Side-chain chemistry of a minibinder for nucleoid-associated protein GXZ35_07070

How do you grip a helix whose greasy methionines and leucines lie among polar and charged side chains, with loops close by? Covering nonpolar surface is generally favorable, but polar groups that lose their water need new partners. This is the problem posed by nucleoid-associated protein GXZ35_07070, from the Terrabacteria group.

Our target: MNQSLMKKIKQMQQEMLETQQEIEQTEFTESAGGVVTVTINGMKHLLRVEIDGNFTIEGPEDVEMLGDMIVAACNQAYRQVEKLTEEKMSKYQALLGGMGSLF

Our starting minibinder, 87 residues long: SERRRARRAEELRELAREIEARARRLMAEFEAAGDTERLLQVTAIYYSAKFLRGVVNELQAAGMLADEILDFLESILRELMRQVMQY

Computed backbone of the complex, before any changes:
């Protein structure tokens, strides 16, 4: 009986780790101002920043605006990572809460 | 006895929290260094310890703390500690 429980615990741990690795390798792409597109992964690493080739810098205000758009796009991508993580990981919270009923 | 098993459960939770703390410090270090391989390795250790702490909590709440199960959980947590200490 305890060996069946230990096997189930190990299986859930393996599934949780696989889910976490899948999220961490997922890419999230977000845009701001129609000009900036960023791609991050589920570890919140910035992978790419793409700027529309038609965007022109004519003064320091344009540089500041570009920076603001990068920040906005990154923050939106971070929120998408958090959303996917919550969606995928909520099932393991439910499984933990139901462990007593398994026996 | 149940008091002894409850003390063991608390000790395992403390071990798991220590593993989590060490792993989170390493996660910050490797993230800052851009070391993606090591970051992934210690992140897995962090979530494994966190998960096992939850298992201890749920088994205790369900009255299912048996010595064999506690030995099993302890062996996994001690291996995770050995792994996190190697960084």

Every structure and outcome here comes from computation, not from measurement. All swaps are in the binder, and each mutant is built from and compared with the reference, the best design so far.

Problem: True or false: swapping leucine 59 to tryptophan and glutamate 68 to histidine improves predicted binding.

Solution: False, it falls far behind. In the reference, Leu59 on helix 2 rests against target Leu5, while Glu68 on helix 3 hydrogen-bonds to target Asn2 and touches Met6. The mutant has no reliable placement, and we cannot divide the blame.

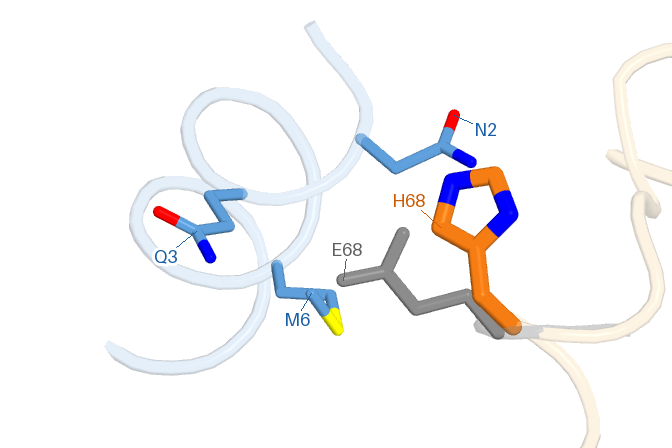
Glutamate 68 to histidine, overlaid on the reference pose, with the old side chain gray, the new one orange and target Asn2, Gln3 and Met6 blue. Dashes in these pictures mark polar contacts in a single prediction; the text goes by what most predictions agree on, which may be fewer bonds.

Problem: For glutamate 68 to alanine alone, which way does predicted binding move, if at all?

Solution: Steeply downward. No dependable complex emerges. A methyl group cannot hydrogen-bond to target Asn2 and has little reach toward Met6, so one or both contacts probably matter.

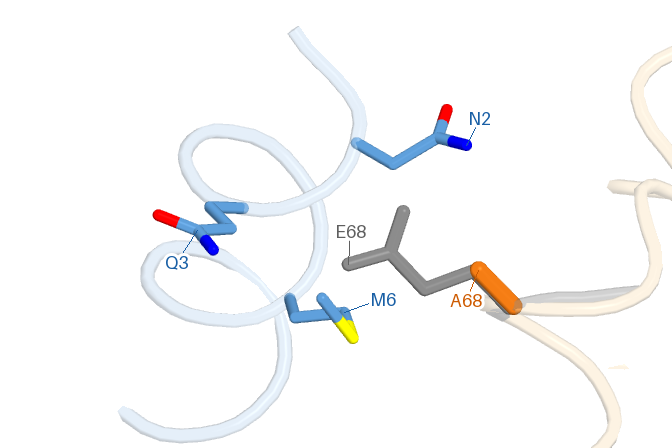
Glutamate 68 to alanine, overlaid on the reference pose beside target Asn2, Gln3 and Met6.

Problem: How should isoleucine 76 to glutamate rank against the reference?

Solution: Above it in predicted binding. Ile76, on helix 3, only grazes target Gln13. Glu76 lies against target Lys10 and forms a salt bridge with it, and this pairing of opposite charges likely explains the gain. The mutant becomes our reference.

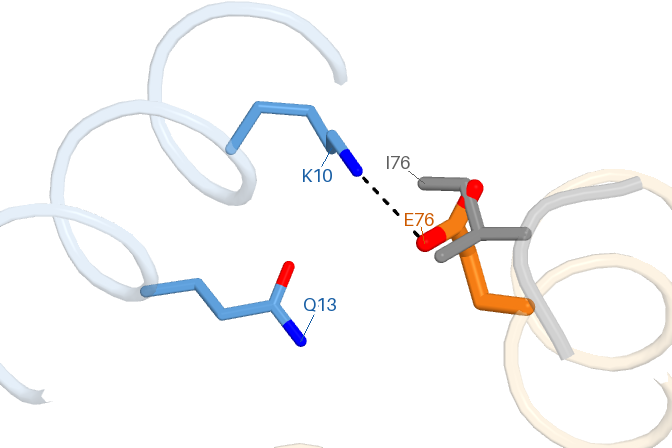
Isoleucine 76 to glutamate, with target Lys10 and Gln13.

Problem: Consider tyrosine 47 to leucine with glutamate 76 to alanine. Does the pair raise, lower or preserve predicted binding?

Solution: It lowers it greatly. Tyr47, on helix 2, contacts target Met16, Gln20 and Met89, and Glu76 pairs with target Lys10. The mutant cannot be placed with confidence. Losing the salt bridge is a plausible cost, but the leucine's own effect is not isolated.

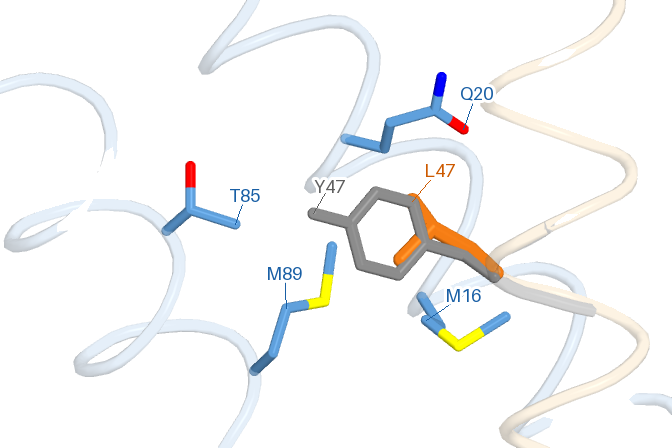
Tyrosine 47 to leucine, overlaid on the reference pose near target Met16, Gln20 and Met89.

Problem: Should we expect alanine 44 to glycine with isoleucine 69 to methionine to boost binding?

Solution: No, expect little change. Position 44, on helix 2, skims target Leu17 and Gln20 either way. On helix 3, Met69 keeps target Leu5 and Met6 while trading Asn2 for Ile9, apparently an even exchange.

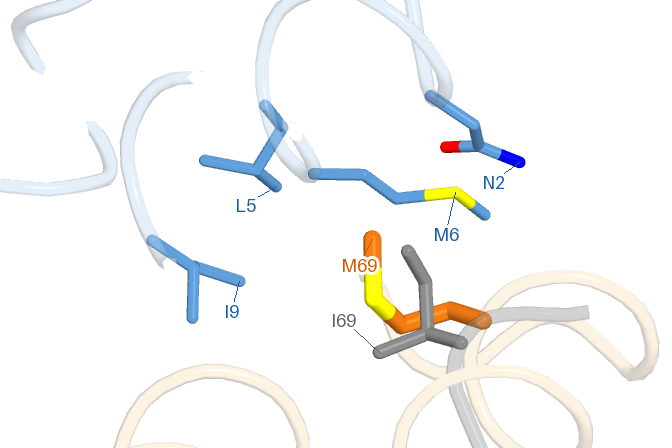
Isoleucine 69 to methionine, with target Asn2, Leu5, Met6 and Ile9.

Problem: True or false: leucine 39 to methionine with threonine 43 to lysine would outperform the reference.

Solution: False, a tie is predicted. Both sit on helix 2, where either residue at 39 just brushes target Met43. Lys43 gives up threonine's contact with target Gln20 for a salt bridge to Glu24, while binder Leu59 loses target Met99. Gains and losses may cancel.

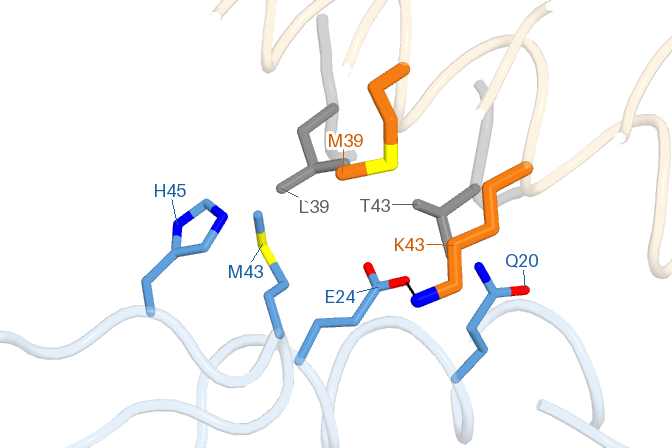
Threonine 43 to lysine and leucine 39 to methionine, with target Gln20, Glu24 and Met43.

Problem: For glutamate 68 to isoleucine with isoleucine 69 to glutamine, what is the direction of any change?

Solution: Downward: predicted binding deteriorates. Ile68 touches target Met1 in place of Asn2 and Met6. Gln69 hardly reaches target Asn2, whereas Ile69 covers Asn2, Leu5 and Met6. Binder Leu59 also loses target Leu5. The missing hydrogen bond and thinner nonpolar packing may both contribute.

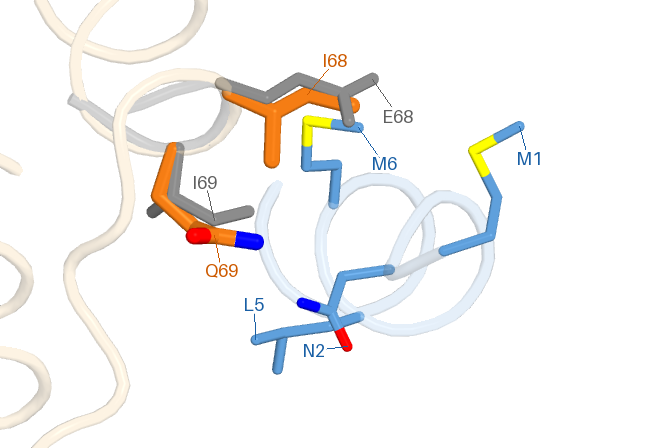
Isoleucine 69 to glutamine and glutamate 68 to isoleucine, with target Met1, Asn2, Leu5 and Met6.

Problem: Where does phenylalanine 51 to glutamine with methionine 64 to phenylalanine rank in predicted binding?

Solution: Far below the reference. Phe51, on helix 2, nestles among target Ile9, Met12, Gln13, Met16 and Leu96, and the binder's loop residue Met64 meets target Phe103. The mutant yields no trustworthy pose. A polar amide probably suits the ring's largely greasy site poorly, though either swap could be responsible.

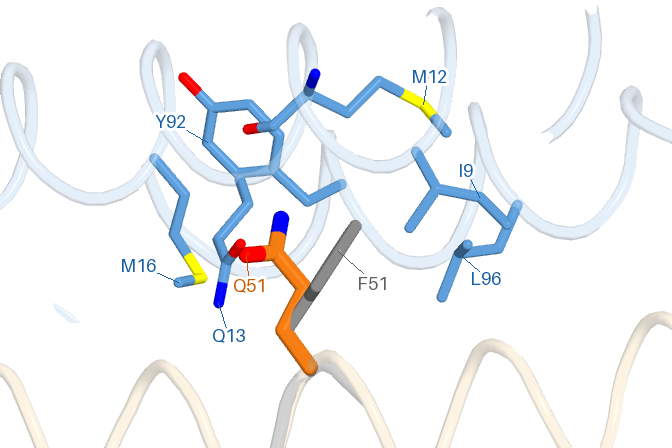
Phenylalanine 51 to glutamine, overlaid on the reference pose among target Ile9, Met12, Gln13, Met16 and Leu96.

Problem: Consider alanine 66 to isoleucine. Does it raise, lower or preserve predicted binding?

Solution: It preserves it. This loop position scarcely touches target Asn2 with either side chain, so the added bulk seems to find nothing to cover. Binder Leu59 slips off target Leu5 without evident cost.

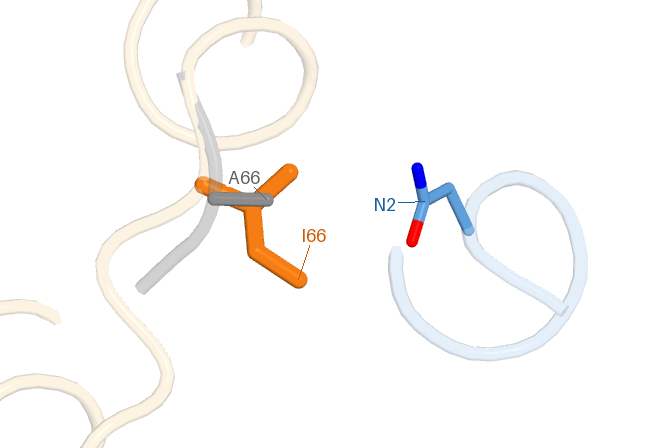
Alanine 66 to isoleucine, with target Asn2.

Problem: Should we expect a boost from isoleucine 69 to phenylalanine?

Solution: No, expect about the same binding. The ring covers target Asn2, Leu5 and Met6 as isoleucine does, suggesting that several nonpolar shapes fit. The tie holds although binder Tyr47, Glu58 and Leu59 lose target Met16, Gly97 and Leu5, respectively.

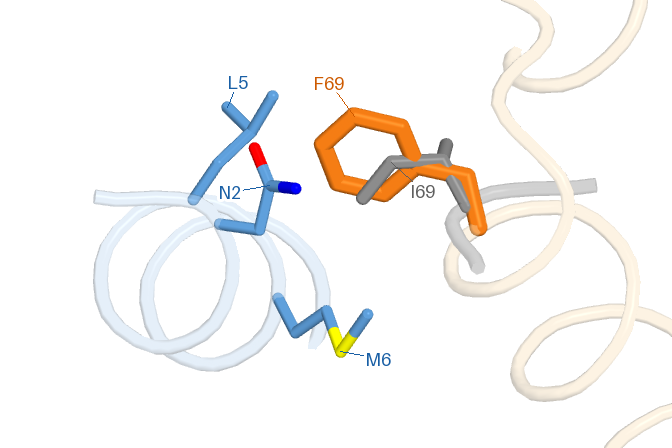
Isoleucine 69 to phenylalanine, with target Asn2, Leu5 and Met6.

Problem: True or false: leucine 59 to asparagine would beat the reference.

Solution: False, it is predicted to underperform. Leu59 presses against target Leu5 and Met99, which Asn59 only grazes. An amide is presumably a poorer neighbor for these nonpolar side chains.

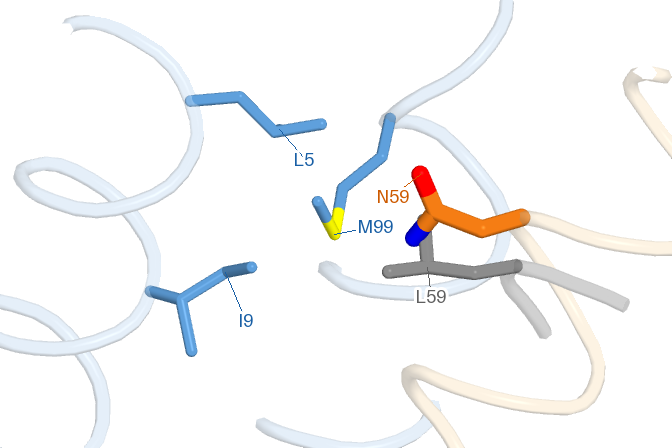
Leucine 59 to asparagine, with target Leu5, Ile9 and Met99.

Problem: For leucine 52 to phenylalanine, which way does predicted binding move, if at all?

Solution: Upward. Leu52, on helix 2, hardly reaches target Ile9 and Gln13, whereas Phe52 settles against both. The larger ring likely fills spare room at the interface. This mutant, still carrying Glu76, is the new reference.

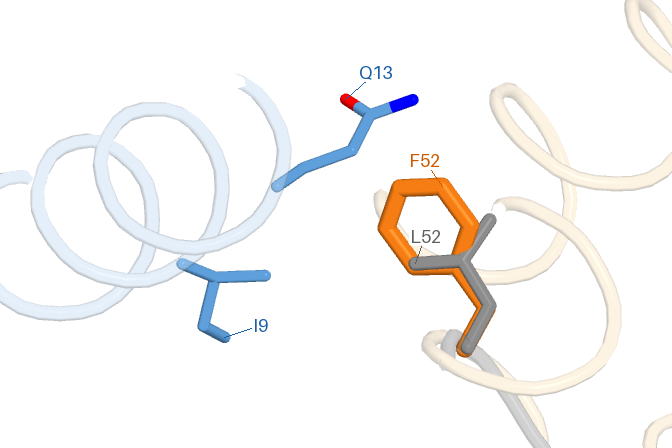
Leucine 52 to phenylalanine, with target Ile9 and Gln13.

Problem: How should alanine 62 to arginine rank?

Solution: Level with the reference in predicted binding. Ala62, late in helix 2, brushes target Gly100, while Arg62 lies against target Gly97 and hydrogen-bonds to its backbone. Pinning a flexible side chain to a loop may cost as much as it earns.

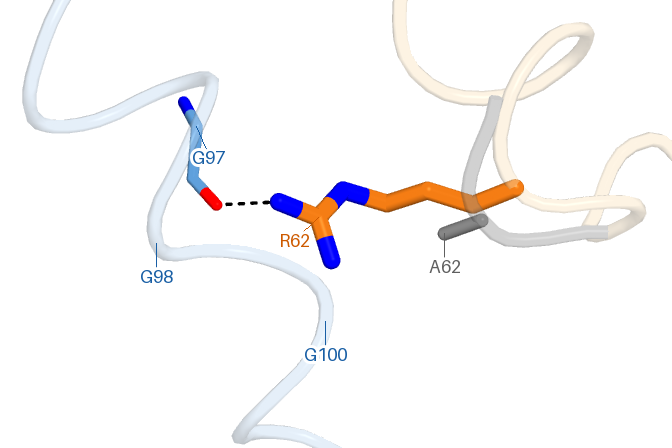
Alanine 62 to arginine, with target Gly97, Gly98 and Gly100.

Problem: Take glutamate 31 to methionine. Does predicted binding rise, fall or hold?

Solution: It holds. Glu31, on helix 1, makes glancing contact with target Met43, and Met31 leans on target His45. The contacts do not explain why this brings no gain.

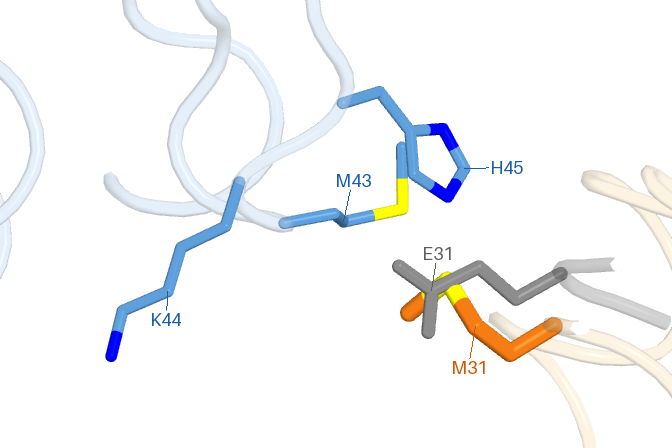
Glutamate 31 to methionine, with target Met43, Lys44 and His45.

Problem: Should we expect tyrosine 47 to leucine with glutamate 68 to asparagine to boost binding?

Solution: Yes, a large boost is predicted, and both swaps join the reference. Asn68 keeps the hydrogen bond to target Asn2 and the contact with Met6, so a charge seems unnecessary there. Leu47 retains target Gln20 but exchanges Met16 for Met99 and Leu102.

Elsewhere, binder Arg24 gains hydrogen bonds to the backbone of target Ser101 and Leu102, and binder Leu39 meets target Phe103. Binder Phe51 and Glu58 lose target Leu96, and Glu58 also loses Gly97. The target's tail appears to resettle against the binder, though neither swap earns sole credit. Recall that Leu47 fares very poorly alongside Ala76: the accompanying changes matter.

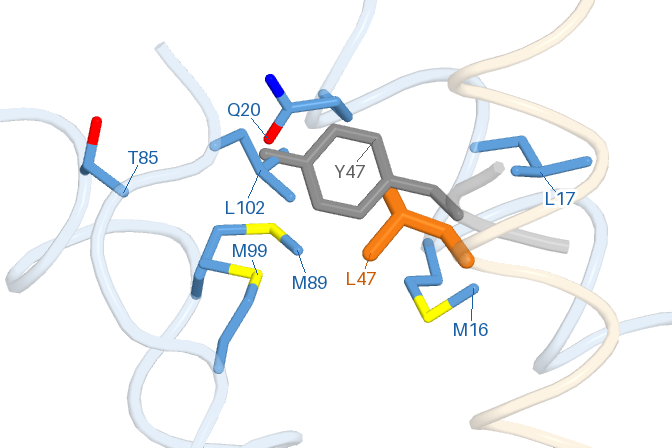
Tyrosine 47 to leucine, with target Met16, Gln20, Met99 and Leu102.

Problem: True or false: arginine 82 to alanine would outperform the reference.

Solution: False, the two are predicted to tie. Neither side chain at this helix 3 position makes lasting contact with the target, so there is probably little to gain or lose.

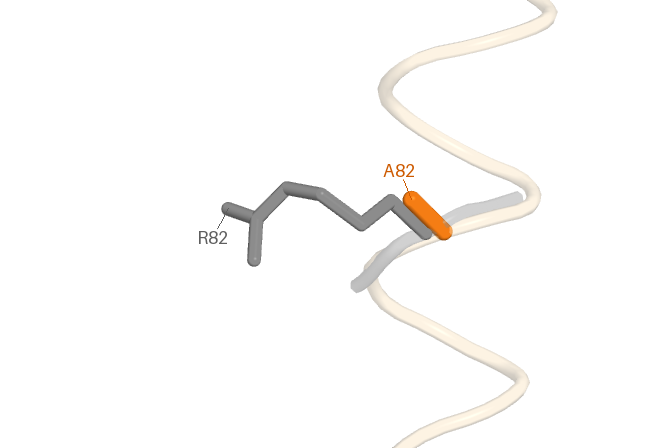
Arginine 82 to alanine, with no target residue near enough to draw.

Problem: For phenylalanine 52 to serine, what is the direction of any change?

Solution: Sharply downward in predicted binding. Phe52 covers target Ile9 and Gln13, and with serine no credible placement remains. A small polar side chain likely leaves that space empty, which agrees with phenylalanine's advantage over leucine.

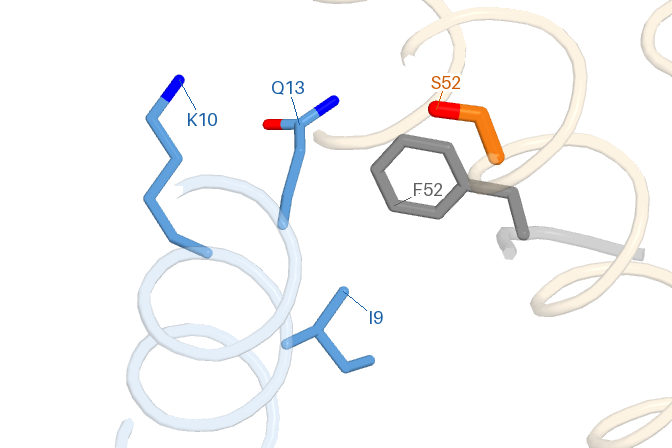
Phenylalanine 52 to serine, with target Ile9, Lys10 and Gln13.

The best design of the series carries Leu47, Phe52, Asn68 and Glu76. Its interface is confidently modelled, and its predicted binding ranks far above that of the start.

Its sequence: SERRRARRAEELRELAREIEARARRLMAEFEAAGDTERLLQVTAIYLSAKFFRGVVNELQAAGMLADNILDFLESELRELMRQVMQY

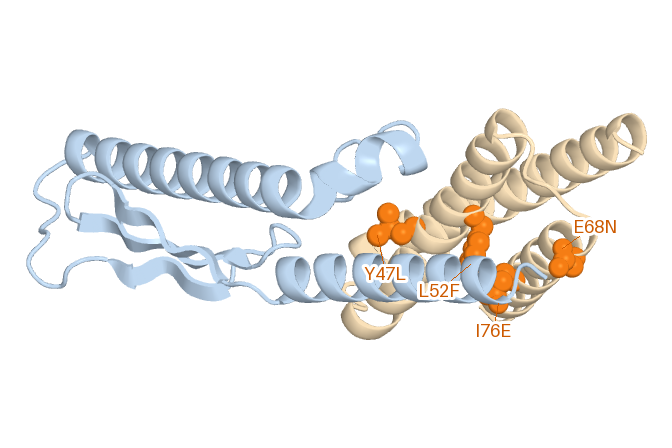
The whole final complex, with the target pale blue, the binder pale orange and side chains that differ from the start as orange spheres.

So what does this target want? The predictions favor a nonpolar face against its first helix: binder Phe51 and Phe52 around target Ile9 and Gln13, Leu59 on target Leu5, and isoleucine, methionine or phenylalanine at 69 over target Leu5 and Met6. Beside that face they favor matched polar partners, namely glutamate at 76 for target Lys10 and a side chain at 68 that hydrogen-bonds to target Asn2. The best combination pairs Asn68 with Leu47, which reaches Met99 and Leu102 in the target's tail.

They disfavor serine at binder position 52, asparagine at 59 and alanine at 68. Glutamine at 51 or 69 is also suspect, though seen only in paired swaps. New contacts from positions 31, 43 and 62 bring no clear predicted gain, so give priority to filling the nonpolar center and satisfying the polar groups next to it.